# Design review: a minibinder against a Parasphingorhabdus winged helix protein

The target was a winged helix DNA-binding domain-containing protein from Parasphingorhabdus.

Target sequence: MPWMLSGSPELPETGPQENSRNIAALLLKIWSIRANDFKYFAEDFGEVPWNIMLDLTCSAHHGKTVVASDLAITYDVPKTTMNRYVDYLHNIGLVEKKRDADNRVRVLLSLTDEANDMMTQTLSKIAAEMGKAPV

Starting binder sequence: SSSSGGDDDEIVREAMQELVEQMVEGVRAFQRLQAAGASLPTLAVAYHKAKRLTQKLIKLIKARKSKKFQKALKEFREEIAENKKEAAEEAAAQ

Co-folded model of the target and the binder:
Amino acid sequence: MPWMLSGSPELPETGPQENSRNIAALLLKIWSIRANDFKYFAEDFGEVPWNIMLDLTCSAHHGKTVVASDLAITYDVPKTTMNRYVDYLHNIGLVEKKRDADNRVRVLLSLTDEANDMMTQTLSKIAAEMGKAPV
Amino acid sequence: SSSSGGDDDEIVREAMQELVEQMVEGVRAFQRLQAAGASLPTLAVAYHKAKRLTQKLIKLIKARKSKKFQKALKEFREEIAENKKEAAEEAAAQ
């Protein structure tokens, strides 16, 4: 025993191929959770609307303002396409739009209370799956 | 500049391996944060970082055999470097 490490030896960590399979399985579970929780917003609620919701959730946590024109750059879509996504989310009650008082050409975005509640519920399920993932 | 299809495919294969490694480390860090009682918004930020990196990889894959490949590769590598810098800053703040 004296020459052995005093710390508790861990079980061998997963290997590269096992890690790839475990990450893929996790991503499928996360996709399924999102698809089920947002299924009633019809087929128009795809990856970009979800990423906008996620960005607004994280930005609110950091106290960061989100400007609609910056999202088009972030998600590599044309400005008019991003405006359609934002208008879609606004029209279904998930996103609020407000003109910047200090720069009237800027449109500021935030989640509605309903959207925050939905994101909290869905992210709690995602966090549970990430906590269980074998890594 | 342009590159041959074979070189792009090999670079993508290496980028996919790097993504998996970053995601495994991200999940492990997430699990440590969760065990330490981190708030749900803090956990959401960790999840968001993984999604952004995945989006950059998808863009790289789509850019294969096109003039956009080198730009997409630069963006993917920059995202990894930024994630590593943020992880180092978070570790130093602990």

All structures and binding effects here were computed rather than measured, and are at best plausible estimates.

## Step 1: K51L

K51L was a predicted gain over the starting design. On binder helix 2, Lys51 had formed a salt bridge with target Glu47 and rested against Trp50. Leucine only grazed these and the target's Asn51 and Leu54. Elsewhere, binder Thr42 and His48 gained hydrogen bonds to target His61 and Tyr75, respectively, so the benefit may have come from the helix settling differently. This variant became the incumbent.

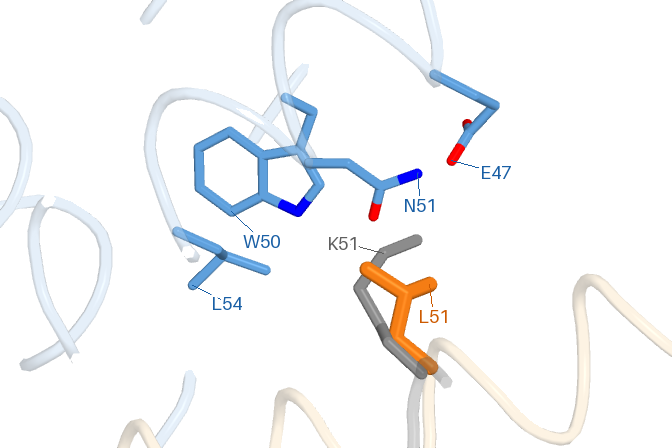
K51L beside target Glu47, Trp50, Asn51 and Leu54, with the old side chain gray, the new one orange and target residues blue. Throughout, dashed lines are the polar contacts of just the one model drawn; only those that persist from model to model count as bonds in the text.

## Step 2: Q34T

Q34T was expected to hurt binding badly and was dropped. Gln34, on binder helix 1, had hydrogen-bonded to the backbone of target Ala127, whereas threonine made no lasting contact. Binder Ala44 and Tyr47 also lost touch with target Leu123. The missing bond need not have been the cause: threonine is short and branches at its beta carbon, which may have disturbed the helix and its seating.

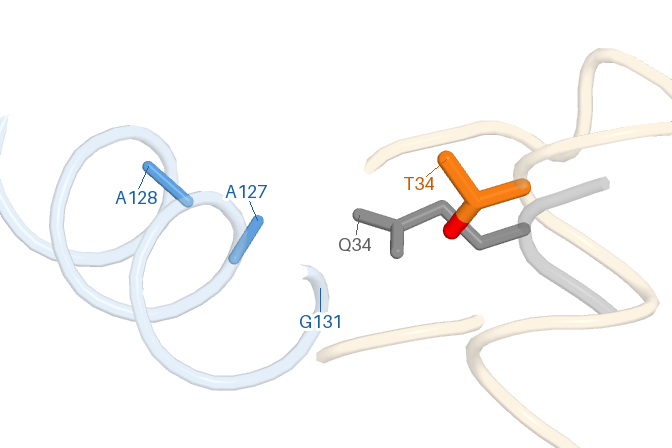
Q34T with target Ala127, Ala128 and Gly131.

## Step 3: L43A

A predicted loss followed from L43A, and the incumbent stayed. On binder helix 2, alanine sat against target Ala127, which leucine had only brushed. However, binder Gln34 lost its hydrogen bond to that residue, and binder Val24 and Thr42 parted from target Val135 and His61. Leucine's bulk may have supported the surrounding interface despite making little contact itself.

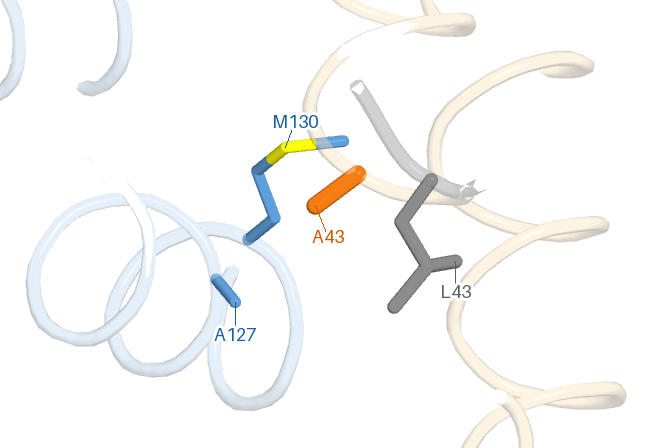
L43A near target Ala127 and Met130.

## Step 4: L19F + P41G

Together, L19F + P41G were expected to help, and both were carried forward. On binder helix 1, Leu19 had made no stable contact, while phenylalanine lightly touched target Ile23. On helix 2, Pro41 had leaned against target His61. Glycine kept little of that contact, but the backbone of neighboring binder Thr42 gained a hydrogen bond to the histidine. Removing proline may have freed the backbone, or the aromatic ring may have added useful nonpolar surface; neither mutation was tried alone.

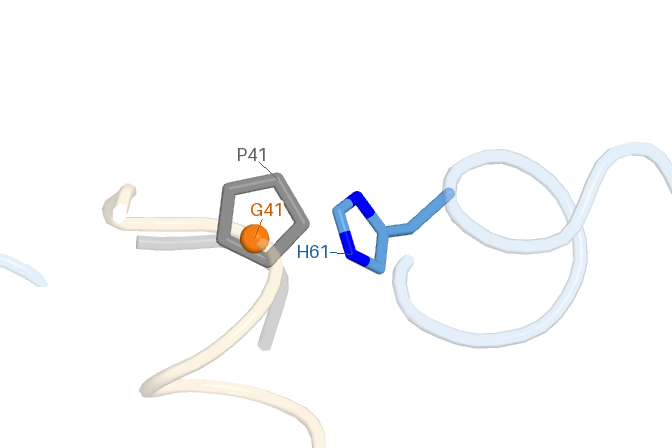
P41G beside target His61.

## Step 5: V45Q

V45Q brought a predicted gain and joined the incumbent. Valine on binder helix 2 had lain against target Cys58 and His62, which glutamine merely skimmed. Farther along, binder His48 left target Cys58 and hydrogen-bonded to Asn51, and binder Arg52 met target Tyr75. Binder Thr42 lost its bonds to target His61. The gain plausibly reflected this shift of contacts along the helix more than any bond made by glutamine.

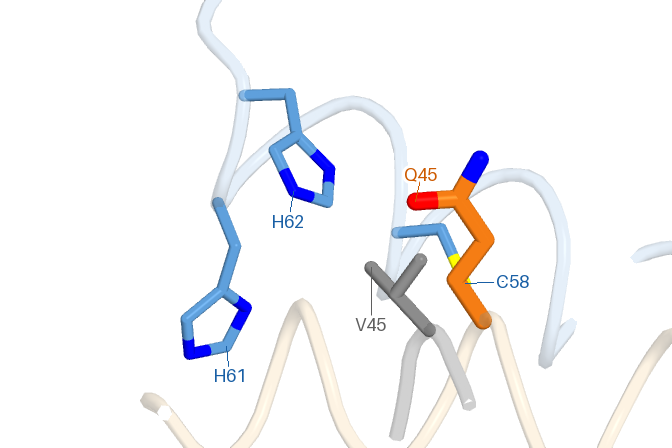
V45Q with target Cys58, His61 and His62.

## Step 6: F30W

F30W produced a large predicted loss and was rejected. Either ring on binder helix 1 contacted target Ala127 and Met130. With tryptophan, though, binder Phe19, Val27 and Tyr47 lost their respective contacts with target Leu27, Met130 and Leu123, even as binder Leu43 gained packing. The larger indole probably fitted only by displacing its neighbors.

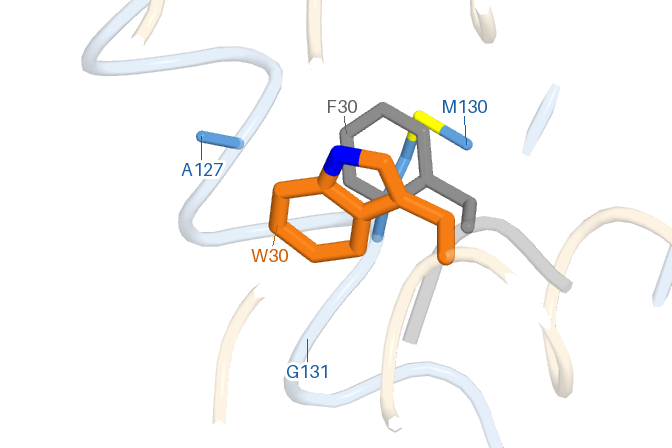
F30W against target Ala127, Met130 and Gly131.

## Step 7: Q55E

Predicted binding was essentially unchanged by Q55E, so the incumbent stood. Gln55, on binder helix 2, had hydrogen-bonded to target Glu47 and Asn51. Glutamate kept the bond to the asparagine but placed a negative charge near the target's own. A hydrogen bond gained between binder His48 and target Tyr75 may have offset that repulsion.

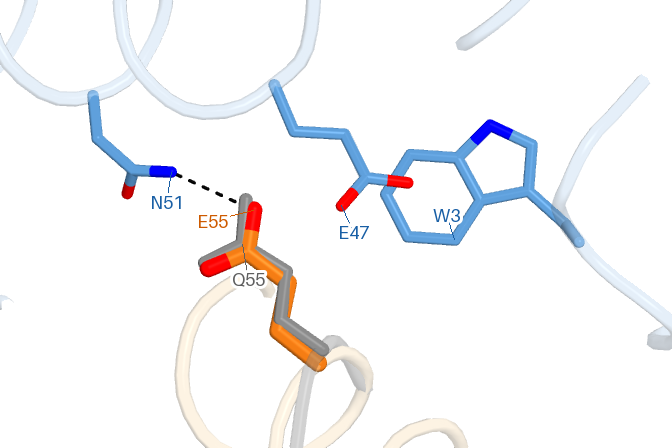
Q55E with target Trp3, Glu47 and Asn51.

## Step 8: Y47T

Y47T was expected to hurt and was not kept. From binder helix 2, Tyr47 had filled a hydrophobic pocket formed by target Ile30, Trp50, Leu54, Leu123 and Ile126, also hydrogen-bonding to Trp50. Of these, threonine reached only Leu54 and Ile126. Binder Leu43 picked up target Leu123 and Ala127, but apparently could not make up for the missing ring.

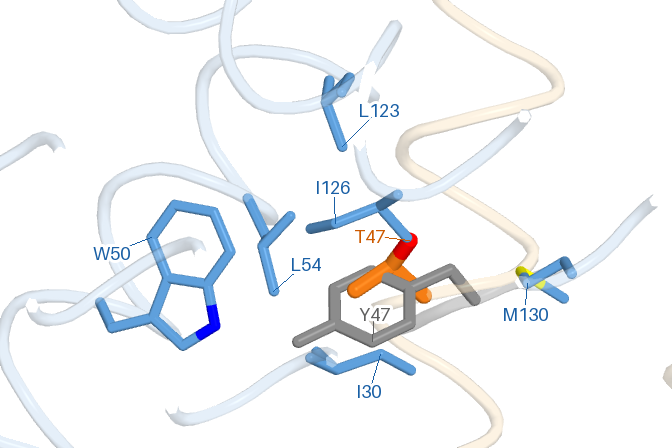
Y47T among target Ile30, Trp50, Leu54, Leu123, Ile126 and Met130.

## Step 9: Y47F

Y47F came out neutral in the prediction, and tyrosine was retained. Phenylalanine gave up the hydrogen bond to target Trp50 but preserved the nonpolar contacts throughout the pocket, while binder Leu51 settled against the same tryptophan. This suggested that the ring mattered much more than its hydroxyl.

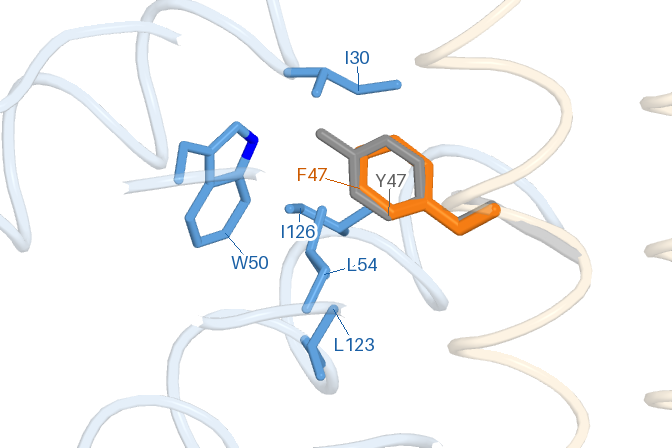
Y47F among target Ile30, Trp50, Leu54, Leu123 and Ile126.

## Step 10: L57A

L57A was expected neither to help nor to hurt, and was not adopted. Neither side chain at this position on binder helix 2 engaged the target consistently, which probably explained the tolerance. Binder Phe19 lost its contact with target Leu27 at no evident cost.

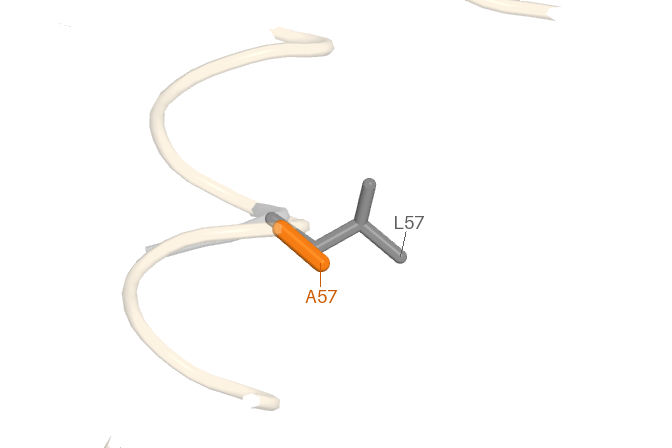
L57A, with no target residue close enough to be drawn.

## Step 11: A44V + Q55A

The pair A44V + Q55A was a predicted loss, leaving the incumbent in place. Both lay on binder helix 2. Valine kept alanine's contact with target Leu123 and added Cys58, while truncating binder Gln55 removed its hydrogen bonds to target Glu47 and Asn51. Binder Arg52 also left target Tyr75. Crowding at position 44 or the lost polar contacts could have been responsible, and this step did not separate them.

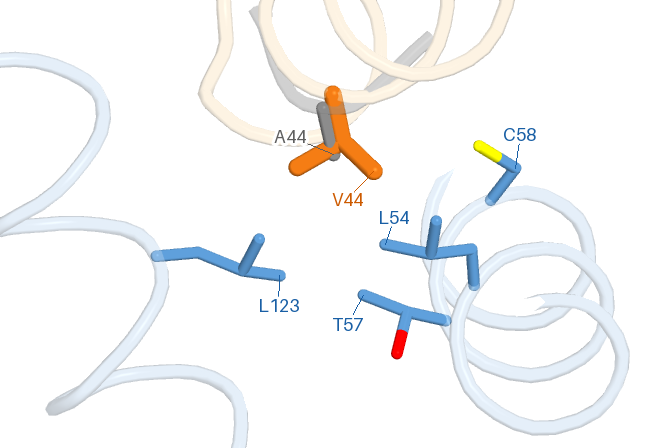
A44V with target Leu54, Thr57, Cys58 and Leu123.

## Step 12: Q31K

Q31K made no appreciable difference to predicted binding and was set aside. Gln31, on binder helix 1, had hydrogen-bonded to the backbone of target Met130, Gly131 and Ala133, where the target's last helix ends. Lysine kept the bond to Ala133 and still lay against Gly131. Helix ends expose carbonyl oxygens, so a long hydrogen-bond donor of either kind plausibly suited the site.

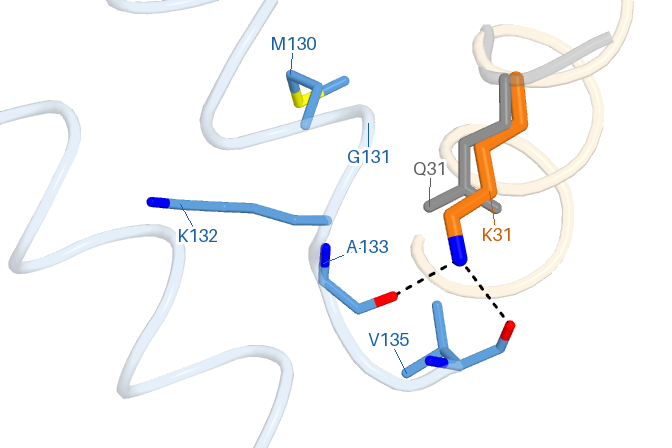
Q31K beside target Met130, Gly131, Lys132, Ala133 and Val135.

## Step 13: Y47A

With Y47A the predicted loss was large, and the mutation was discarded. Alanine all but vacated the tyrosine's pocket, retaining only faint contact with target Ile126 and Met130. Binder Val27, Ala44 and Arg52 also lost target contacts. The series at position 47 was consistent with a need to fill the pocket: aromatic rings fared best, threonine worse and alanine worst.

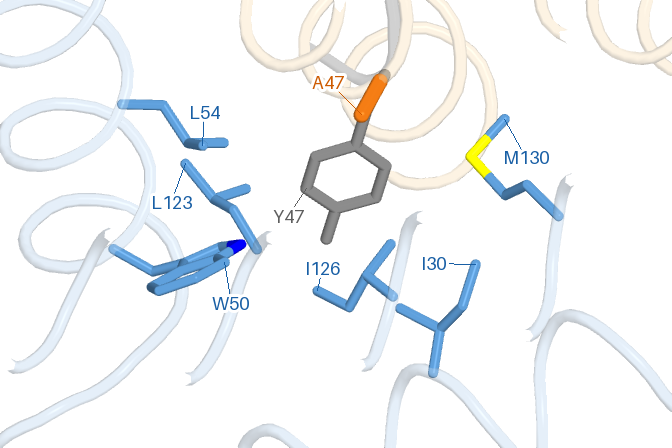
Y47A among target Ile30, Trp50, Leu54, Leu123, Ile126 and Met130.

## Step 14: Q31V

Q31V was expected to hurt, so glutamine stayed. Valine only brushed target Met130 and Gly131, and its side chain could make none of glutamine's hydrogen bonds. Binder Tyr47 and Arg52 also slipped from target Leu123 and Tyr75. Since lysine had been tolerated, the position appeared to need reach and a donor for the target backbone.

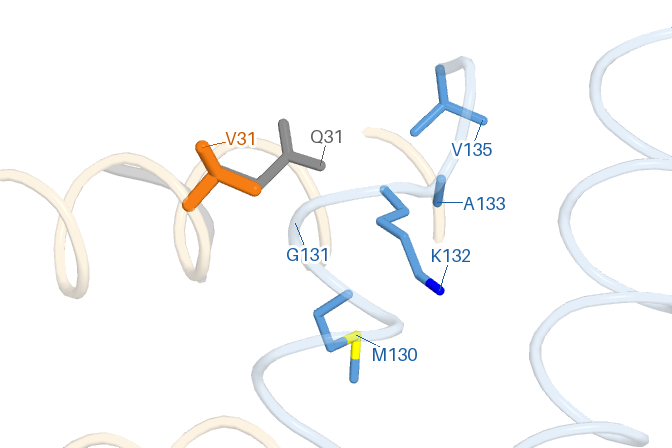
Q31V beside target Met130, Gly131, Lys132, Ala133 and Val135.

## Step 15: Q34L

The prediction for Q34L was about level with the incumbent, which was kept. Leucine lost the hydrogen bond to the backbone of target Ala127 and made only glancing contact there and at Gly131. That bond therefore looked dispensable. Glutamine and leucine both sit well in helices, so threonine's large predicted loss more likely arose from its short, beta-branched shape.

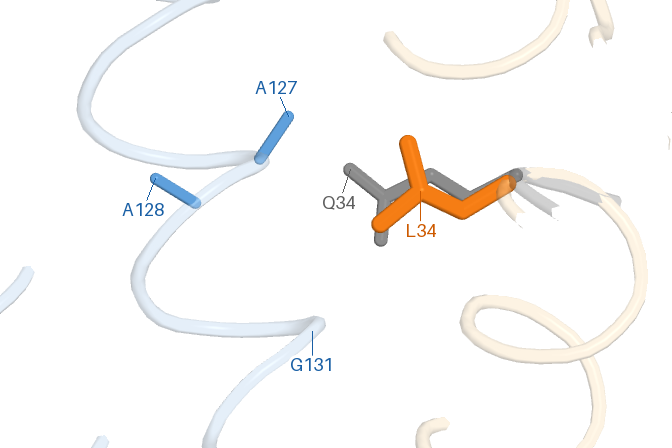
Q34L with target Ala127, Ala128 and Gly131.

## Step 16: V24I

V24I gave neither a predicted gain nor a loss and was not carried forward. On binder helix 1, isoleucine met target Asn19, Ile23 and Val135 just as valine had. The site seemed to have room for an extra carbon without offering it a new partner.

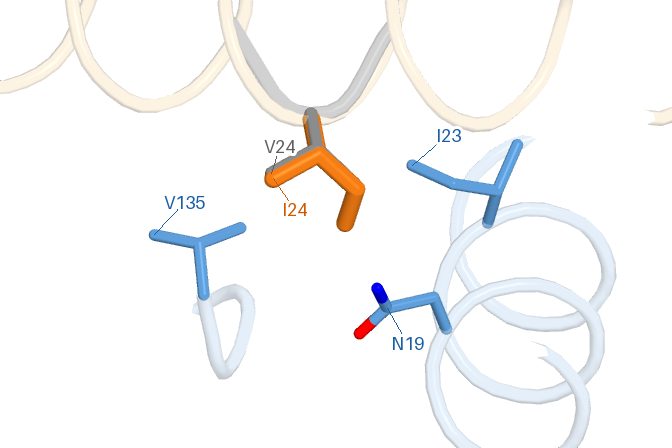
V24I near target Asn19, Ile23 and Val135.

## Step 17: V27F

V27F registered as a predicted loss, and the incumbent held. Phenylalanine on binder helix 1 kept valine's contacts with target Met130 and Val135 and extended to Ile23 and Leu26. In exchange, binder Val24 lost target Ile23 and Val135, and binder Phe19 lost target Leu27. Despite some new packing by binder Met23 and Tyr47, the ring probably intruded on a surface that was already well matched.

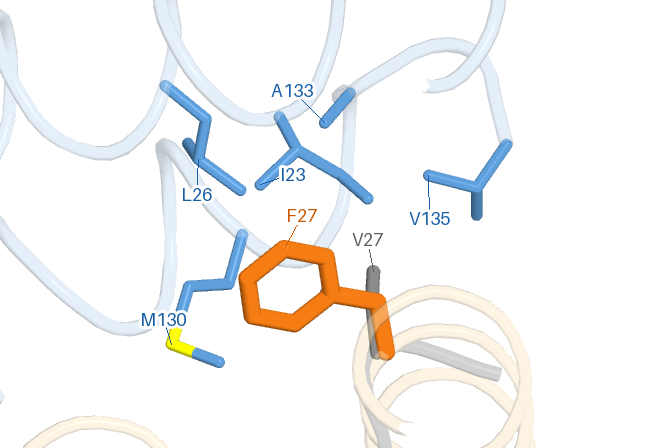
V27F with target Ile23, Leu26, Met130, Ala133 and Val135.

## The best design

The best design was the incumbent from step 5, carrying L19F + P41G + V45Q + K51L, a large predicted gain over the start. Its interface was modelled with confidence.

Final sequence: SSSSGGDDDEIVREAMQEFVEQMVEGVRAFQRLQAAGASLGTLAQAYHKALRLTQKLIKLIKARKSKKFQKALKEFREEIAENKKEAAEEAAAQ

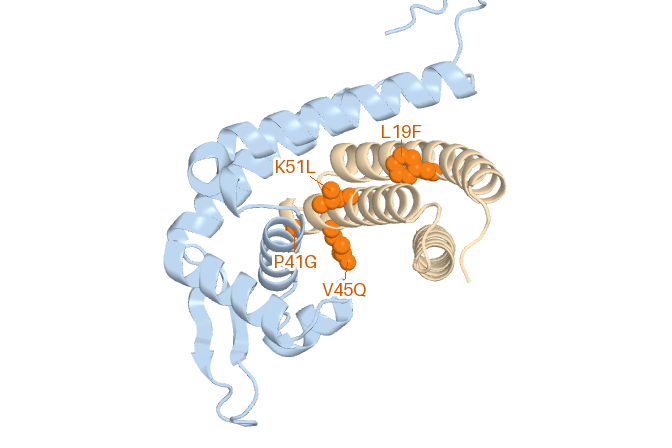
The whole final complex, with the target pale blue, the binder pale orange and the side chains of L19F + P41G + V45Q + K51L as orange spheres.

## What the predictions favored

The predictions favored an aromatic ring, tyrosine or phenylalanine, at binder position 47, filling the pocket around target Trp50 and Leu54. On binder helix 1, they favored phenylalanine at 30 against target Ala127 and Met130, a compact valine at 27, and valine or isoleucine at 24. Position 31 did best with a long donor, glutamine or lysine, facing the end of the target helix, while 34 accepted glutamine or leucine.

On binder helix 2, leucine was preferred at 43 and 51 and glutamine at 45, although each had little direct contact. Binder Phe19 and Gly41 were supported only as a pair. Binder His48, Arg52, Gln55 and Lys59 formed a polar edge toward target Glu47, Asn51 and Thr74 to Asp76, but only position 55 was varied, and it tolerated glutamate.

The predictions argued against small residues at 43 or 47, larger aromatics at 27 or 30, short beta-branched residues at 31 or 34, and A44V + Q55A together. A side chain's own contacts were an incomplete guide, since predicted losses often came with disturbed packing among its neighbors.